# Side-chain choices in a nanobody against a PLD-like protein

The target is a PLD-like domain-containing protein from Halobacteria, possibly a single domain of it: MVEQAVFDNRFTERLVVEAVRRLFDADGTVYLATGYLTWSGYLAIRDKILEFLARSPDNRVVIVVSTGADQFSRLVATALWNLDFDDRIRLLTYRDGFVHPKLYLRDGPDPALVMGSANLTWDGLGKNLELAWYYEPDDPADPVFQSHLEWMLRFVTACDRVTPADLKRYVRLRKTIDTWTSKGRINLSTMLRRAVPFGRRSSSFEAPLSFDDEQ

The starting binder is a nanobody (VHH): DVQLVESGGGLVQPGGSLRLSCAASGRTSSIFHMGWFRQAPGKEREFIGAIRWVGGPTYYALSEKGRFTISRDNSKNTLYLQMNSLRPEDTAVYYCAAARGFPLTSAGDADYWGQGTLVTVSS

Structure prediction before any mutation:
């Protein structure tokens, strides 16, 4: 049975965080593509992530973050690095632009997605007037879900993987930048762009992937 | 656990075609992506392409566009690689791989590997 609902933190009286938390209530791979991931946003879903990963060794989380100014909290970076999930949380970054989509989905036997205006911040998840659509098809092959999943797969396969060493470097640099920014000494976005670990490409080949959706 | 067994390799002339099979058995409900890699002598394993096991899509390394087709038979838990217009530089051991949750784009993404099947393209 298909289920769907609108979440907006206000007129519907349904908080967006409730839709996002539902993604962790069944097994599979949860993808989180967001413009911003703050400490308060992470805390709003942290317990569900931990419960989800503990429920099955096959459960996975993919998180795409941007490393501009305020977009990715160093406290979240530290927390993710310390969790060491047997490589079951994959952190990705996109090297060629500003990441602004807000698409959260579970791929698995019981798929679901959330799409809308809300970032993974408490402002987006519970405070601001937002608009988010929750969609739960009754079939993993549902063409609406498939369309969103295909977009996500194209996006994450174009991203670079962030290694534990990259996270450690990011945390050190961000702490330094926060100190210097509070003293008015540097432009934050310029420093983060140069210093974000951009390692090798996220794939083992030089060319982008090609997707075949004709069948 | 999960076992992958490739078959269908052999000797083929340049310009020929060959179809590889990979039968999956064991705890296959944990597999989300399956795909093909190859390893030529003295080289690293190279990604060819993969499929999201339920419903697709199929995706390929761009260098393999047009000559190779990946398909599956869900009732047999079998993945196929159709290779056309084969060239001597396609000579390699071809490996089937499976991943439990992340998309396959590099060898490090694979949780399970087959034993490999040799394809030789020679006149």
């Amino acid at each position: 049975m298909v289920e769907q609902a609108v979440f907006d933190n206000r007129f519907t009286e349904r908080l967006v965080v409730e839709a996002v938390r539902r993604l962790f209530d069944a097994d599979g791979t949860v993808y989180l593509a967001t413009g911003y991931l703050t400490w308060s946003g992470y805390l709003a879903i942290r317990d569900k992530i931990l419960e989800f990963l503990a429920r099955s060794p096959d459960n996975r989380v993919v998180i795409v973050v941007s490393t501009g100014a305020d977009q990715f909290s160093r406290l979240v970076a530290t927390a993710l690095w310390n969790l060491d999930f047997d490589d079951r949380i994959r952190l990705l970054t996109y090297r060629d632009g500003f990441v602004h989509p807000k698409l959260y989905l579970r791929d698995g036997p019981d798929p679901a997605l959330v799409m809308g205006s809300a970032n993974l911040t408490w402002d987006g998840l519970g405070k601001n007037l937002e608009l988010a659509w929750y969609y739960e098809p009754d079939d993993p092959a549902d063409p609406v879900f498939q369309s969103h999943l295909e977009w996500m797969l194209r996006f994450v396969t174009a991203c670079d993987r962030v290694t534990p060493a990259d996270l450690k470097r990011y945390v050190r640099l961000r702490k330094t930048i926060d100190t210097w920014t509070s003293k008015g000494r540097i432009n934050l976005s310029t420093m983060l762009r140069r210093a974000v670990p951009f390692g090798r490409r996220s794939s083992s080949f030089e060319a982008p992937l090609s997707f075949d959706d004709e069948q | 656990d999960v076992q992958l067994v490739e078959s269908g390799g052999g000797l083929v002339q340049p310009g020929g075609s060959l179809r590889l099979s990979c039968a999956a058995s064991g705890r296959t409900s944990s597999i989300f992506h399956m795909g093909w890699f190859r390893q030529a002598p003295g080289k690293e394993r190279e990604f060819i392409g993969a499929i999201r096991w339920v419903g697709g899509p199929t995706y390929y390394a761009l260098s393999e566009k047009g000559r190779f087709t990946i398909s599956r038979d869900n009732s047999k838990n079998t993945l196929y690689l159709q290779m056309n217009s084969l060239r001597p530089e396609d000579t390699a051991v071809y490996y089937c791989a499976a991943a439990r949750g992340f998309p396959l784009t590099s060898a490090g993404d694979a949780d399970y590997w087959g034993q490999g099947t040799l394809v030789t393209v020679s006149s």

Numbering runs sequentially along each chain, not by an antibody scheme. On the target, the site includes a helix from Q146 to A158, a strand surface bearing R60, V62 and R90, and loops around G108 and P140. The starting nanobody also touches the target's C-terminal stretch, P208 to D212.

All structures and outcomes here come from computational prediction, not from experiment. Each step compares one binder substitution with the parent sequence, the best design so far.

## Step 1: V54L

V54L, in CDR2, is predicted to be advantageous and enters the parent sequence. Valine only grazes target P140 and Q146, whereas leucine rests against target G108. Binder P57 also gains contact with target E150. Leucine's extra carbon probably supplies the reach to meet a loop where glycine leaves the backbone accessible.

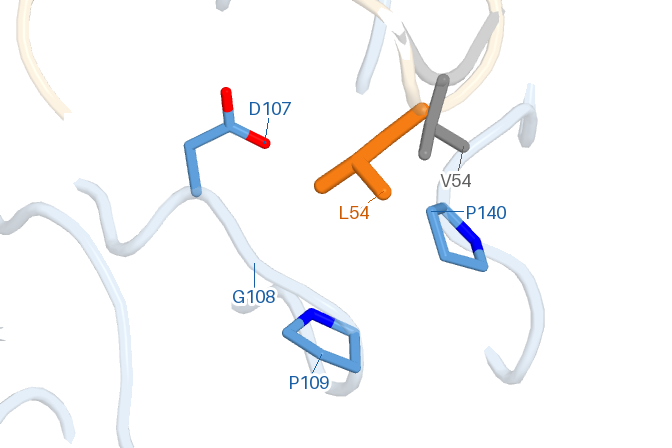
V54L near target G108 and P140, with the old side chain gray, the new one orange and target residues blue. The close-ups each come from a single predicted structure, whose polar contacts are dashed; a bond that most other predictions lack is treated as absent in the text.

## Step 2: F102Y

In CDR3, F102Y is predicted to be tolerated, leaving the parent sequence unchanged. Phenylalanine lies against target R60, V62, R88 and R90. Tyrosine keeps most of this packing and hydrogen-bonds to the backbone of target D87 and R88. These bonds bring no clear gain, perhaps because they merely replace bonds to water.

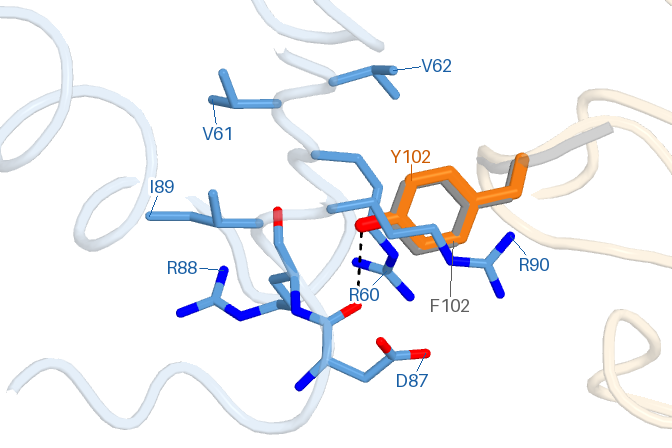
F102Y among target R60, V62, D87, R88 and R90.

## Step 3: F32R

The CDR1 substitution F32R is predicted to be strongly advantageous and is carried forward. Phenylalanine touches target G28 and G108, while arginine retains only G28.

The nanobody shifts, however: its R52 and L54 meet target P140, and its P57 meets target L149, while CDR2 loses contacts with target F211 and D212. The benefit may come from this reseating. A flexible cation could also suit a neighborhood containing the target's acidic D58 and D107, although R32 shows no salt bridge.

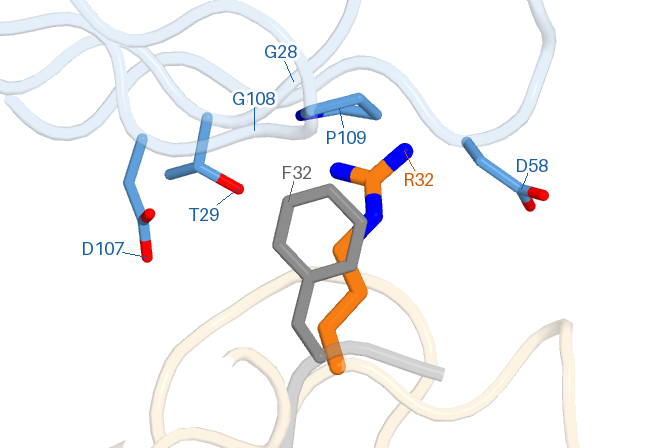
F32R with target G28, T29, D58, D107 and G108.

## Step 4: F102N

F102N is predicted to be damaging, so phenylalanine stays. In the parent sequence, this CDR3 ring covers target R60, V62 and D87 through R90. Asparagine reaches only R60 and R90, and binder R52 and L54 lose contacts with the target's loops. A small polar amide seems a poor replacement for a flat ring lying against valine and long arginine side chains.

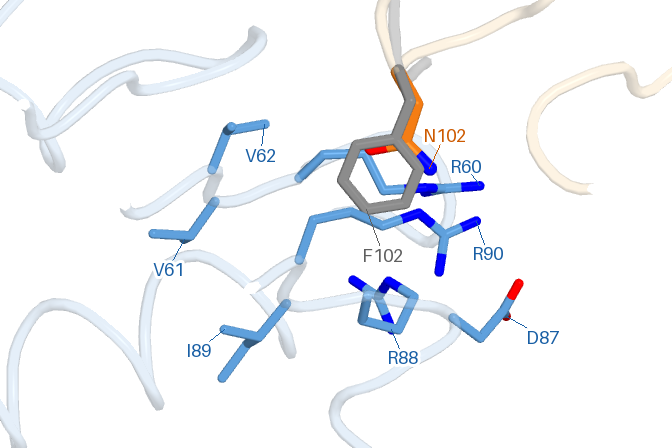
F102N facing target R60, V62 and R90.

## Step 5: T105M

Further along CDR3, T105M is predicted to be damaging and is dropped. Both side chains touch target T157, so methionine's length earns no new partner. The pose changes, and binder L54 parts from target P140. The longer side chain may be hard to accommodate beside the helix.

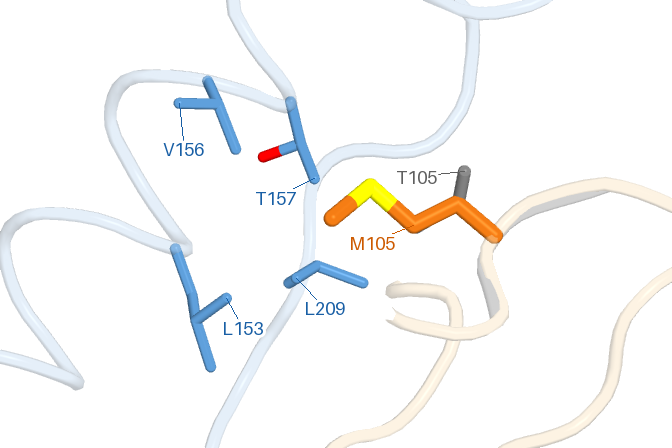
T105M near target V156 and T157, with the old binder laid onto the new pose.

## Step 6: R32N

The prediction for R32N, in CDR1, is damaging, and arginine is retained. Arginine rests on target G28, but asparagine only brushes target T29 and D107. The nanobody regains contacts with the target's C-terminal stretch and loses some with P140, L149 and L153. This partly reverses step 3, suggesting that arginine's length or charge matters beyond the removal of phenylalanine.

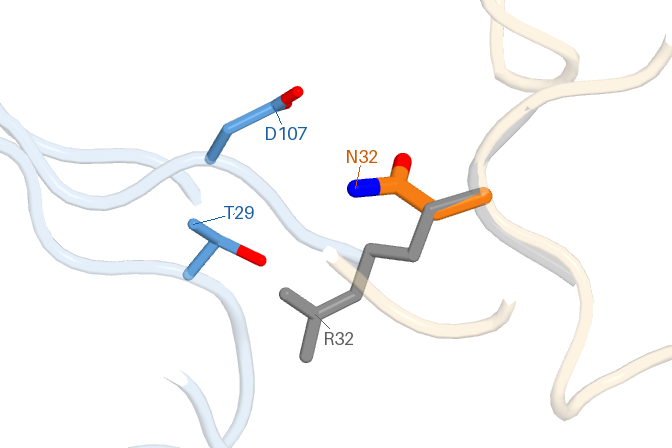
R32N beside target T29 and D107, with the old binder superimposed on the new pose.

## Step 7: Y59I

Y59I, in CDR2, is predicted to be strongly damaging and is discarded. Tyrosine lies on L153 of the target helix, whereas isoleucine meets target L209 in an altered pose. Binder R52 loses its packing and backbone hydrogen bond with target P140, and binder L54 leaves target G108. The broad ring on the helix may help position the rest of CDR2.

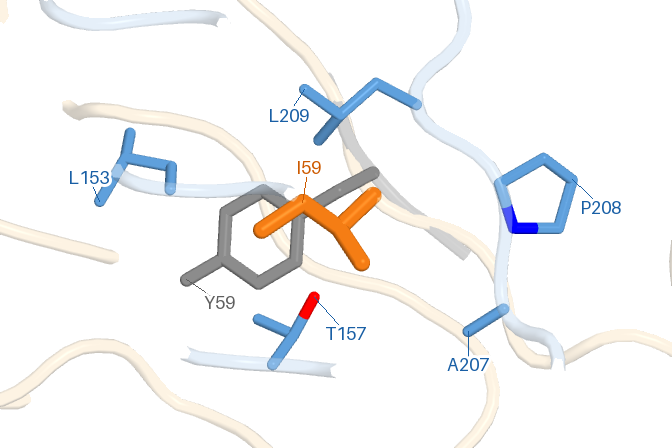
Y59I with target L153, T157 and L209, the old binder overlaid on the new pose.

## Step 8: L54F

At CDR2 position 54, L54F is predicted to be strongly damaging, so leucine remains. Leucine touches target G108 and P140, but phenylalanine finds no consistent partner. Binder framework residue L62 also separates from target A158. A rigid ring probably fits these loops poorly, despite being hydrophobic.

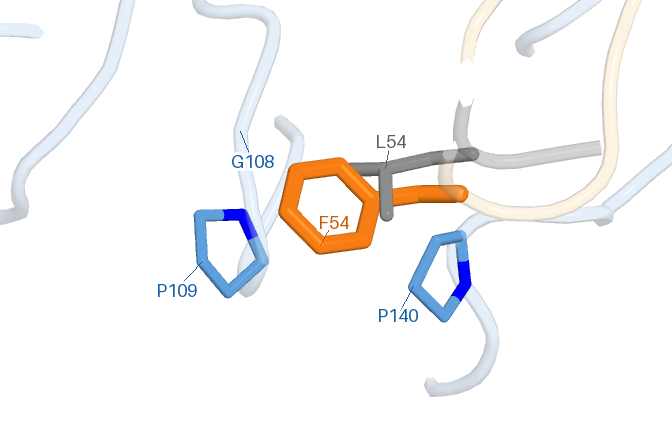
L54F next to target G108, P109 and P140.

## Step 9: G55R

G55R, in CDR2, is predicted to be tolerated but does not displace the parent sequence. Both residues hydrogen-bond to target Q146 through their backbone, an interaction that needs no particular side chain. Arginine adds no contact, and binder R52 loses contacts with target P140 and L149 at no evident cost.

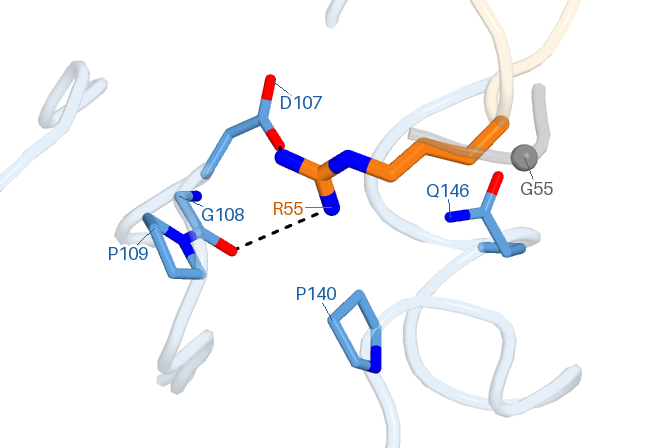
G55R near target P140 and Q146.

## Step 10: Y59V

Y59V is predicted to be strongly damaging, and the parent sequence keeps its CDR2 tyrosine. Valine preserves the contact with target L153 and adds R154, yet binder R52 and L54 lose the same loop contacts as with Y59I. Touching the helix is apparently insufficient: neither β-branched residue seems to support CDR2 as tyrosine does.

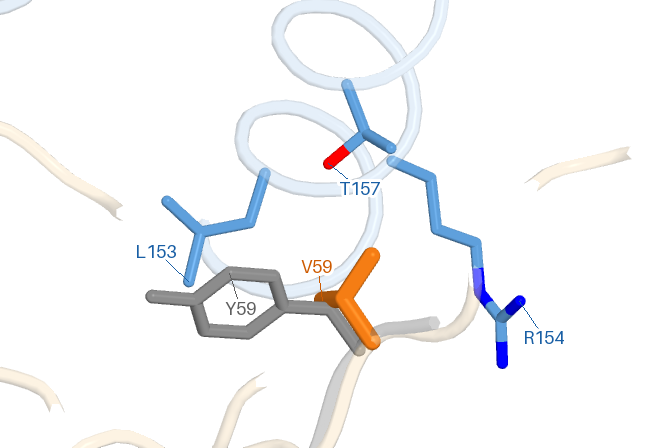
Y59V against target L153, R154 and T157.

## Step 11: F102W

In CDR3, F102W is predicted to be tolerated, and the parent sequence stands. Tryptophan covers the same target patch as phenylalanine, apart from D87. Taken with tyrosine and asparagine, this suggests that the surface favors an aromatic ring but is permissive about which one.

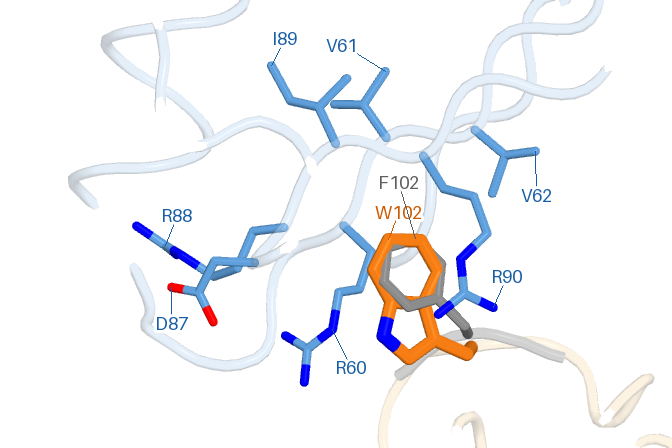
F102W among target R60, V62, R88, I89 and R90.

## Step 12: L54I

The CDR2 substitution L54I is predicted to be damaging and is set aside. Isoleucine loses leucine's contacts with target G108 and P140 without forming stable replacements, and binder R52 no longer lies against P140. Because the two residues are isomers, shape is the likely cause: isoleucine, like valine, branches next to the backbone.

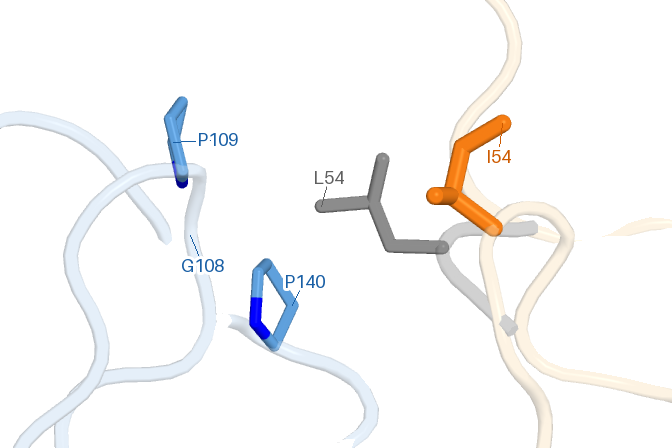
L54I beside target G108, P109 and P140.

## Step 13: P103L

P103L, in CDR3, is predicted to be strongly damaging, so proline is kept. Proline sits against target Y31 and L153, while leucine trades Y31 for T157. As with R32N, the nanobody shifts to engage the target's C-terminal stretch, and CDR2 loses contacts with P140, L149 and L153. Proline's compact ring may both fit here and hold CDR3 in shape.

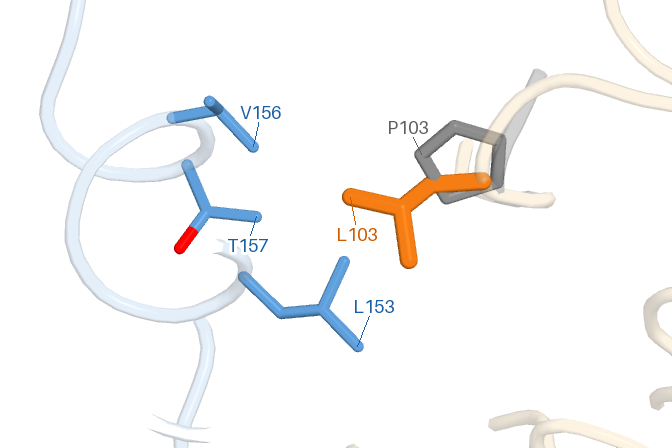
P103L near target L153, V156 and T157, with the old binder laid onto the new pose.

## Step 14: P57A

P57A, in CDR2, is predicted to be advantageous and joins the parent sequence. Proline touches target L149, E150 and L153. Alanine gives up L153 but gains a hydrogen bond from its backbone to target Q146. Unlike proline, alanine has a backbone NH and more conformational freedom, either of which could permit this bond. The gain appears to outweigh binder R52's lost contacts with target P140 and L149.

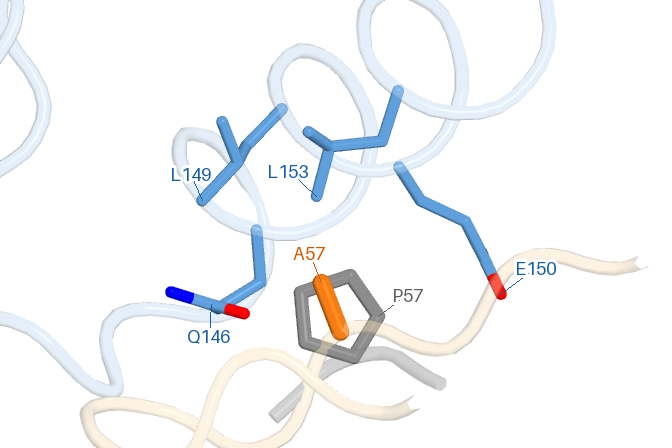
P57A along target Q146, L149, E150 and L153.

## Step 15: L54W

L54W, in CDR2, is predicted to be damaging and is not adopted. Leucine now nestles against target G108, P109 and P140, whereas tryptophan holds no lasting contact. Binder H33 gains packing with target L153, and binder R100 a salt bridge with target D58, but these do not compensate. Again, an aromatic side chain seems too bulky for these loops.

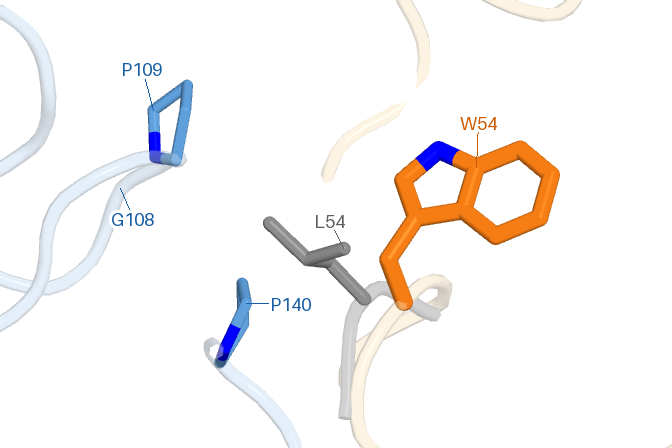
L54W facing target G108, P109 and P140.

## What the target wants from a binder

The best design carries F32R, V54L and P57A, and is predicted to be far better than the start: DVQLVESGGGLVQPGGSLRLSCAASGRTSSIRHMGWFRQAPGKEREFIGAIRWLGGATYYALSEKGRFTISRDNSKNTLYLQMNSLRPEDTAVYYCAAARGFPLTSAGDADYWGQGTLVTVSS

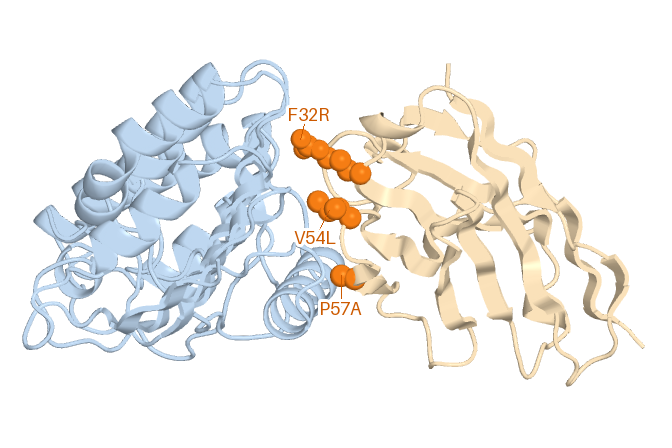
The final complex, with the target pale blue, the binder pale orange and the side chains changed by F32R, V54L and P57A as orange spheres.

In CDR3, the predictions favor an aromatic residue at 102 over target R60, V62 and R90, proline at 103 against target Y31 and L153, and threonine over methionine at 105. In CDR1 they favor arginine at 32, which in the final model hydrogen-bonds to target T29 and the D58 backbone, despite the like charge of target R60 nearby.

In CDR2 they favor leucine at 54 for the target's loops, with alanine at 57 and tyrosine at 59 for its helix. Modelled salt bridges join binder R52 to target D107 and binder D109 to target R90, though no substitution tests them.

The predictions disfavor aromatic or β-branched residues at binder position 54, isoleucine or valine at 59, asparagine at 32 or 102, and leucine at 103. Many of these also cost contacts elsewhere, so the favored side chains appear to be those that fit locally while keeping the whole nanobody seated.